Side-chain swaps in a nanobody designed against a universal stress protein

The target is a universal stress protein family protein from Geodermatophilaceae: MTSPPTTPPVVVGYVPNAQGRAALQHGIAEARLRGTGVLVANSAGSDGFADAKRIGEEDDAELQRELAASGVPFEVRRLGSQRSPSEHLVDLAEEVGAPLLVIGLRQRSLVGKLIMGSNAQRILLDATVPVLAVKAS

The starting binder is a nanobody, numbered sequentially along its chain: EVQLQESGGGLVQAGGSLRLSCAASGSGLSFSRMGWYRQAPGKQREVVAVILALGWTNYVDSVKGRFTISRDNAKNTVYLQMNSLKPEDTAVYYCNVAPRGNIGDEEWGKGTLVTVSS

Predicted structure:
């Protein structure tokens, strides 16, 4: 018998780069600790160019393999192009009742300060659920 | 191409019940999120309830305990059972579906009007 999970999923804002992969790994670990799964919000492959679409399909296949190997229940959802990524992620996490939203931070060290991108800033300011912001190792 | 057919709206007195249905048609359909949203005149559209493919559900606080979302994956249909209706539930109700995986965008229905008279 499969029954619905009682704990809502951890939501992960994913991009196919170092900080996005870090967010995914932390999101999976958090889902295990909480006895739930992950809802991965994936922006890869959302542009309209044919070569970019093919590259996006390879990234999606790698994401699916990693999630399948993780052992947690998972769903992947493409973020649409109609809204900003930050607004979409905040709304998605609230809509599904996520206990945690996990995002990656791009870090710039050249000027000696931690720089958050505008999407990360918006998420931290607007989110109604706890946010875990992670940096690439 | 996905087509959404909403049904079940109408006029009902306060305390009454309605059941909304939204059937998705097309080939090869697999949805992650299915949900119901509503928009009252002069107001922003708000989420009412969502259900994920694995069965996770969530509701806006104002409908908890009164509304129940469910889905039938064999029929690609999402339902909203609306009990103990109040005049403030009056709105156009829209269904929305989002594809599973990275293919396609979310799709919206055309809406069905629910009017709750006092």
């Amino acid at each position: 018998m499969t029954s619905p999970p009682t704990t809502p999923p951890v939501v992960v804002g994913y991009v196919p780069n170092a900080q996005g992969r870090a967010a995914l790994q932390h999101g999976i670990a958090e889902a295990r600790l909480r006895g739930t799964g992950v809802l991965v919000a994936n922006s890869a492959g959302s542009d309209g160019f044919a070569d970019a679409k093919r590259i996006g399909e390879e990234d999606d296949a790698e994401l699916q393999r990693e999630l399948a190997a993780s052992g947690v229940p998972f769903e992947v959802r493409r973020l649409g192009s109609q809204r900003s990524p930050s607004e979409h992620l905040v709304d998605l996490a609230e809509e599904v009742g996520a206990p945690l939203l996990v995002i990656g931070l791009r870090q710039r060290s050249l000027v000696g300060k931690l720089i958050m991108g505008s999407n990360a800033q918006r998420i931290l300011l607007d989110a109604t659920v706890p946010v875990l912001a992670v940096k690439a190792s | 191409e996905v087509q959404l057919q909403e049904s079940g709206g109408g006029l009902v007195q306060a305390g009454g019940s309605l059941r909304l249905s939204c059937a998705a048609s097309g080939s090869g359909l697999s949805f992650s999120r299915m949900g119901w949203y509503r928009q009252a005149p002069g107001k922003q559209r708000e989420v009412v309830a969502v259900i994920l493919a694995l069965g996770w559900t969530n509701y806006v606080d104002s409908v908890k305990g009164r509304f129940t979302i469910s889905r039938d994956n064999a029929k690609n249909t999402v339902y909203l059972q609306m009990n103990s209706l109040k005049p403030e539930d009056t709105a156009v109700y829209y269904c929305n579906v989002a594809p599973r995986g990275n293919i396609g965008d979310e799709e919206w229905g055309k809406g069905t009007l629910v009017t709750v008279s006092s």

All structures and effects described here are computed rather than measured, and real binding may differ.

The first mutant, A53→R in the binder's CDR2, is computed to be unfavorable. In the parent sequence, the backbone of A53 hydrogen bonds to E75 on a target strand. With arginine, the model cannot place the binder reliably. A positive charge near a glutamate looks attractive, but the long, flexible, charged side chain may be hard to accommodate here. Alanine stays.

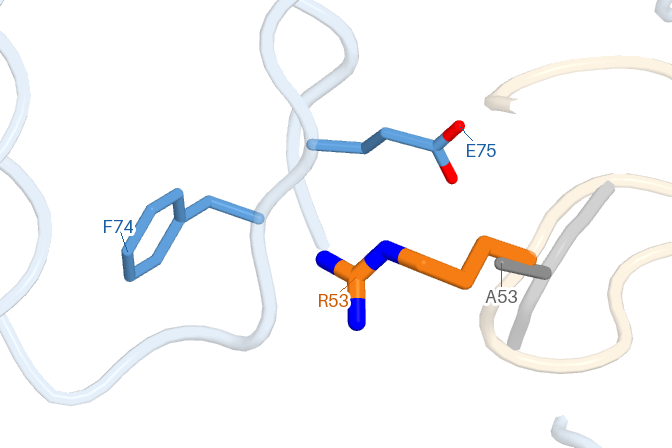
A53→R near target F74 and E75, with the old side chain gray, the new one orange and target residues blue. Only one of the repeated predictions is pictured each time, with dashes for its possible hydrogen bonds; the text counts only contacts that most of the models share.

L52→F, also in CDR2, leaves predicted affinity about the same. Leucine packs against V96 on a target helix, while phenylalanine also reaches target L39, E75, L92 and E95, and binder I103 now rests on target R77. This partly hydrophobic patch seems to have room for a ring without rewarding it, so leucine is kept.

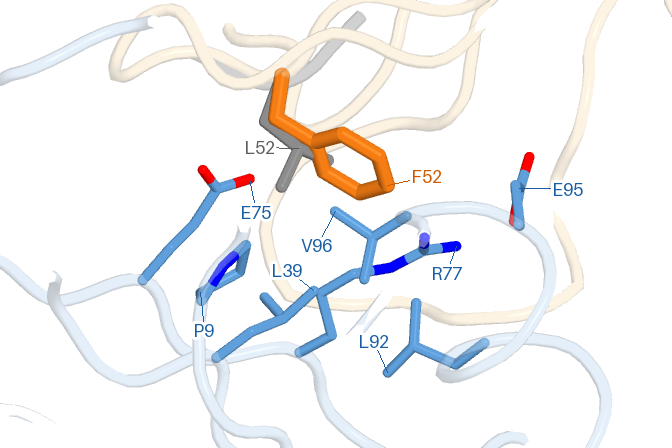
L52→F with target P9, L39, E75, R77, L92, E95 and V96.

The calculation disfavors G55→M. This CDR2 glycine only grazes target P4, and the mutant has no dependable binding pose. So faint a contact does not explain the result, though the loop may need a backbone shape that glycine adopts most easily. The swap is dropped.

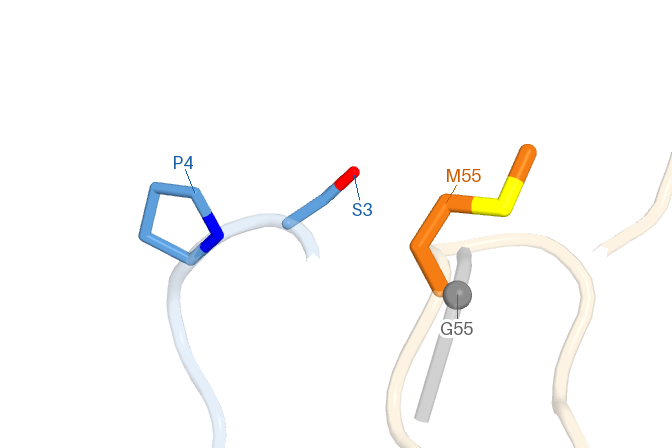
G55→M beside target S3 and P4.

In CDR3, N102→Y makes no real difference to predicted affinity. Asparagine packs against and hydrogen bonds to target N42 and D60, whereas tyrosine merely brushes target R78. Binder W56 also loses its packing on target E75. The asparagine's hydrogen bonds therefore appear dispensable, but the parent sequence is unchanged.

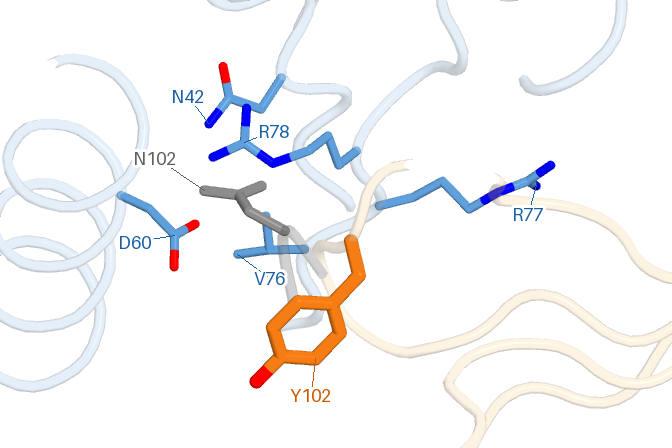
N102→Y with target N42, D60, V76, R77 and R78.

Predicted affinity is much lower for W56→F. This CDR2 tryptophan lies against target P5, P9, G37 and E75 and hydrogen bonds to the backbone of target T7. With phenylalanine, no convincing complex forms in the model. Prolines stack well on aromatic rings, but the smaller ring covers less surface and lacks the indole NH, and either loss could matter. Tryptophan remains.

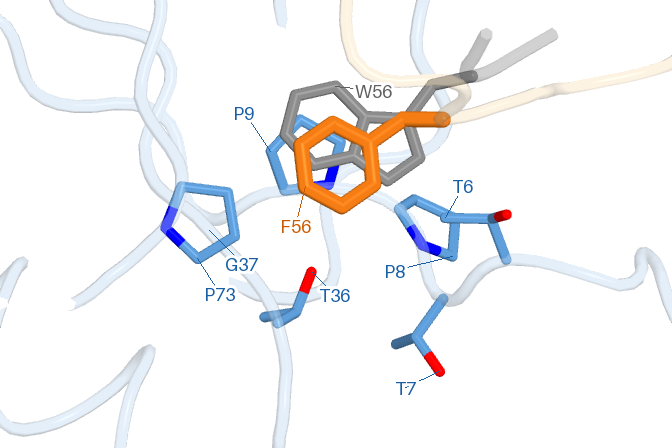
W56→F with target T6, T7, P8, P9, T36, G37 and P73.

G104→Q in CDR3 is computed to be unfavorable. Glycine makes only glancing contact with target R78, and glutamine finds no lasting partner. The salt bridge from binder E106 to target R77 disappears, as does the packing of binder W56 on target E75. A side chain here may reshape the loop, and the swap is not kept.

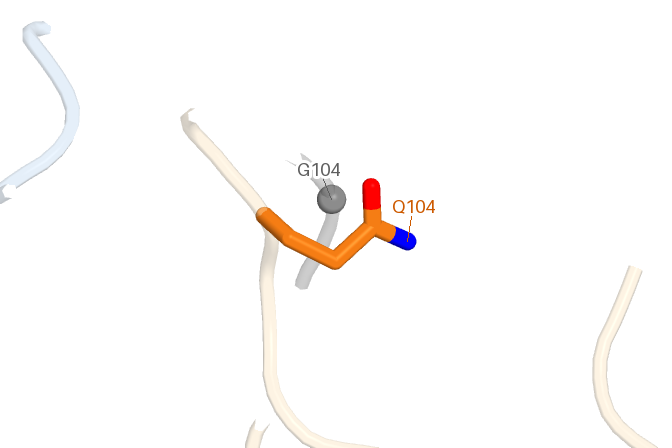
G104→Q, with the old binder laid onto the new pose and no target residue close enough to draw.

V50→A is strongly disfavored by the calculation. Valine, in CDR2, packs against E95 of the target helix, and with alanine the binder's placement becomes uncertain. Valine's compact, branched shape may fit this spot closely or support the neighboring binder residues. It stays in place.

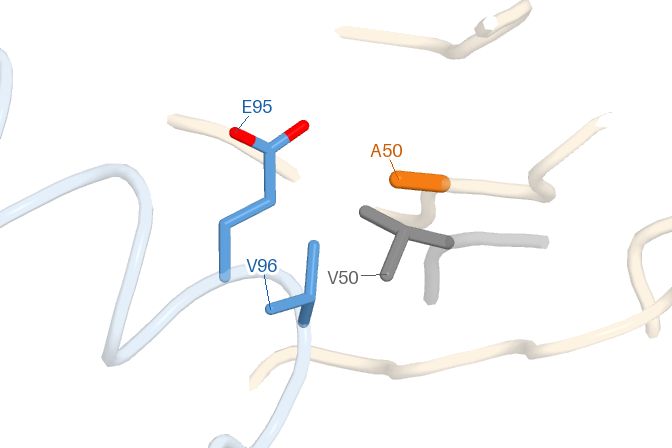
V50→A facing target E95 and V96.

For G101→N in CDR3, predicted affinity is essentially unchanged. Glycine forms backbone-to-backbone hydrogen bonds with target V76 and R78, while asparagine holds no consistent contact. Binder I103 gains packing on target R78, and binder W56 loses it on target E75. CDR3 apparently can lie against this strand in more than one way. Glycine is retained.

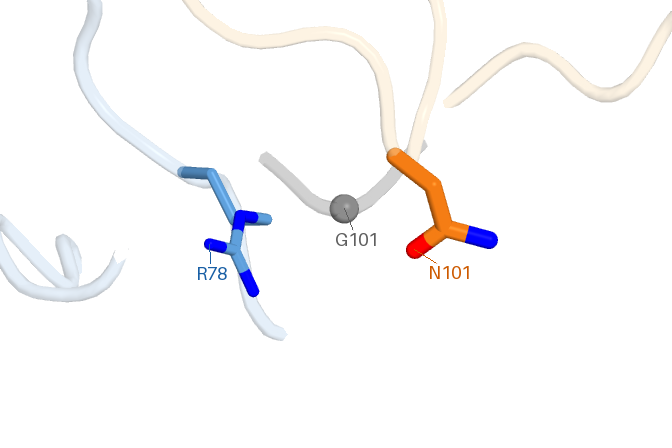
G101→N near target R78, with the old binder laid onto the new pose.

The swap W56→I is computed to be highly unfavorable. Tryptophan's packing on the target's proline-rich stretch and its hydrogen bond to the T7 backbone give way to an unreliable pose. Taken with the phenylalanine mutant, this suggests that neither hydrophobicity nor aromaticity alone suffices, and that the site wants the whole indole. The parent sequence stands.

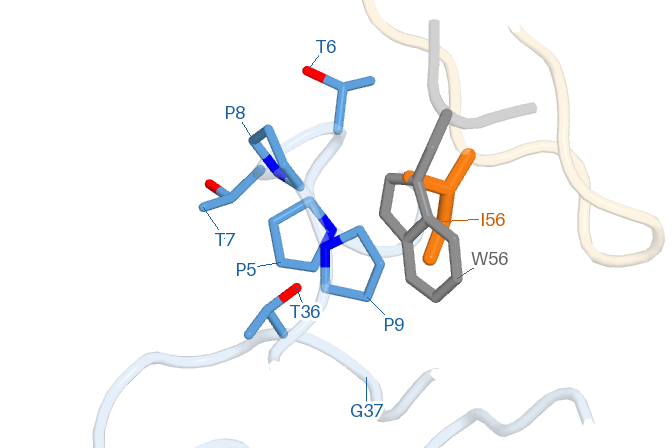
W56→I with target P5, T6, T7, P8, P9, T36 and G37.

With V50→H, predicted affinity is far lower. Histidine could in principle hydrogen bond to target E95, on which valine packs, yet the model settles on no trustworthy complex. Since both a smaller residue and a larger, polar one fare badly, the position probably selects for shape and nonpolar character. Valine is kept.

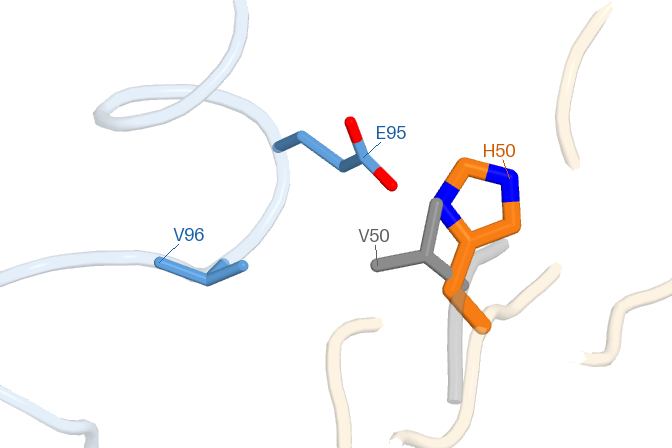
V50→H facing target E95 and V96.

R33→K, in CDR1, is favored by the calculation. Arginine sits close to the like charge of target R77. Lysine is still near R77 but also forms a salt bridge with target E95, which plausibly offsets the repulsion. Binder V50 no longer packs on E95, so that contact alone is unlikely to explain why valine matters. This mutant becomes the parent sequence.

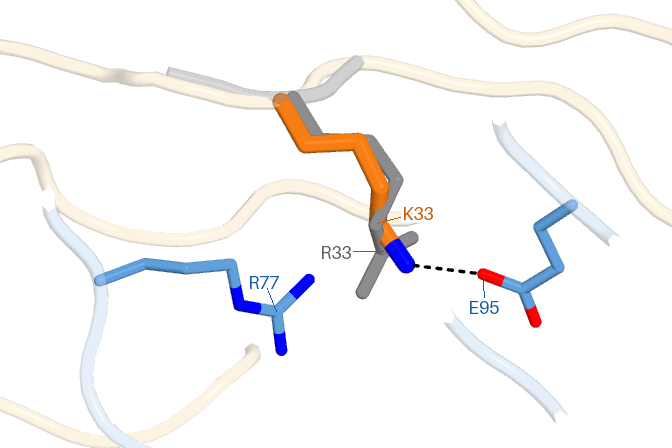
R33→K with target R77 and E95.

Predicted affinity is higher with N102→Q. In the current parent sequence, asparagine only skims target R78, and glutamine does the same. The differences lie elsewhere: binder V50 packs on target E95 again, binder A98 packs on target R77, and the backbone of binder G101 hydrogen bonds to target R78. The benefit is probably indirect, through the way CDR3 sits. Q102 is carried forward with K33.

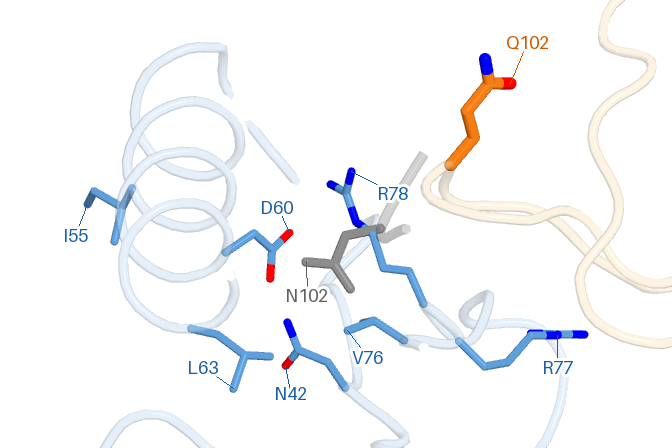
N102→Q with target N42, I55, D60, L63, V76, R77 and R78.

On this background, L52→F is computed to be roughly neutral. Leucine packs on target P9 and V96, and phenylalanine on target L39, L92 and V96. Binder W56 trades target P73 for E75, and binder E106 gains a salt bridge with target R83, but packing is lost between binder Y37 and target E95 and between binder V50 and target V96. These changes seem to cancel, and leucine stays.

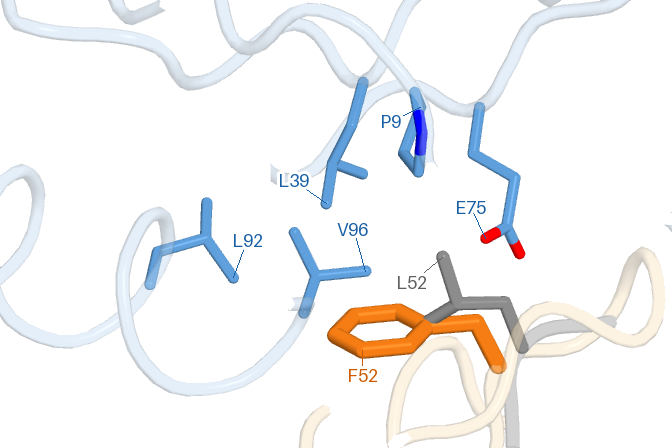
L52→F with target P9, L39, E75, L92 and V96.

The mutant A53→Y is computed to be favorable. Tyrosine keeps alanine's backbone hydrogen bond to target E75 and adds no contact of its own. Binder W56 gains packing on target P4, while binder L52 leaves target P9 and binder L54 leaves target P73 and F74. These shifts do not clearly explain the gain. They accompany a large side chain, however, so bulk alone is unlikely to have been arginine's problem here. Y53 joins the parent sequence.

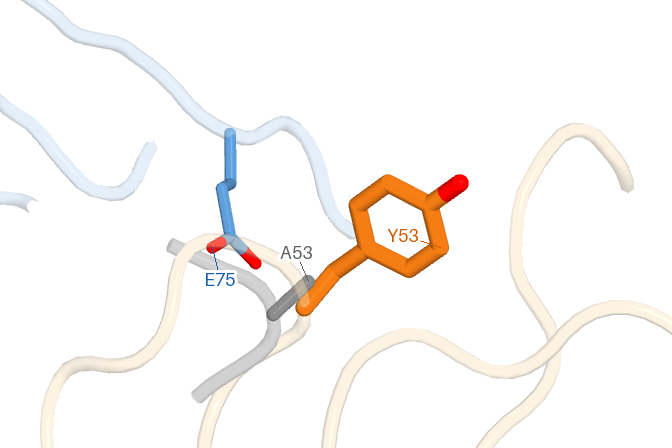
A53→Y beside target E75.

The calculation heavily disfavors L54→I in CDR2. Leucine packs on target E75 and hydrogen bonds to it through its backbone, whereas isoleucine has only faint contact with target P4, P73, F74 and E75. Binder S32 gains a hydrogen bond to E75, but binder W56 loses its packing on P4. Isoleucine branches next to the backbone, which may distort the loop despite its identical size. Leucine is retained.

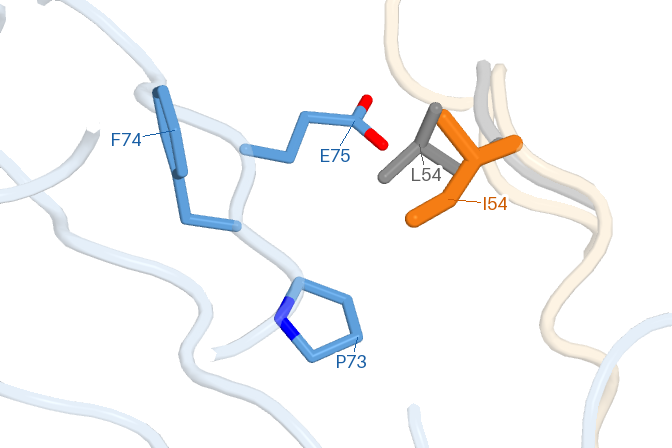
L54→I with target P73, F74 and E75.

The best design overall carries R33→K/A53→Y/N102→Q, with a confidently modelled interface and much higher predicted affinity than the start: EVQLQESGGGLVQAGGSLRLSCAASGSGLSFSKMGWYRQAPGKQREVVAVILYLGWTNYVDSVKGRFTISRDNAKNTVYLQMNSLKPEDTAVYYCNVAPRGQIGDEEWGKGTLVTVSS

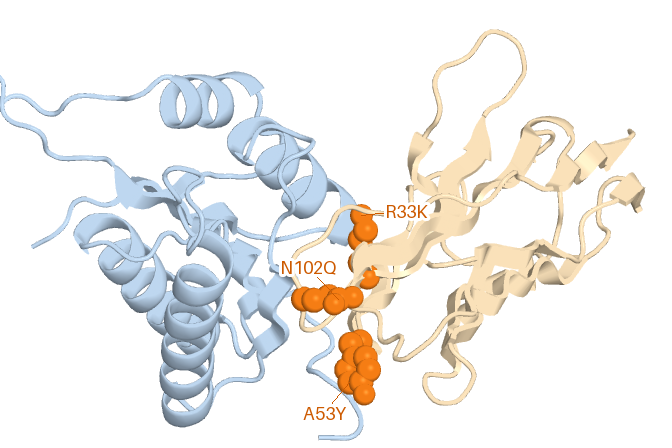
The whole final complex, with the target pale blue, the binder pale orange and the side chains that differ from the start as orange spheres.

Against this target, the predictions favor an interface built around CDR2. Binder position 56 needs tryptophan, lying on the target's N-terminal prolines and hydrogen bonding to the nearby backbone. Binder positions 53 and 54 hold target E75 through their backbones, with tyrosine preferred at 53, leucine at 54 and glycine following at 55. At target E95 and V96, the favored arrangement is a compact valine at binder position 50, leucine or phenylalanine at 52, and lysine at 33 to pair with the glutamate. Binder Y37 and N58 also hydrogen bond to E95, though neither is tested.

CDR3 runs along the target from R77 to R83, with backbone hydrogen bonds from binder G101 and G104, packing from A98, I103 and D105, and a salt bridge from E106. Here the predictions favor glutamine at 102 and glycine at 104, and tolerate asparagine at 101. The binder swaps they advise against are phenylalanine or isoleucine at 56, alanine or histidine at 50, isoleucine at 54, arginine at 53, methionine at 55 and glutamine at 104.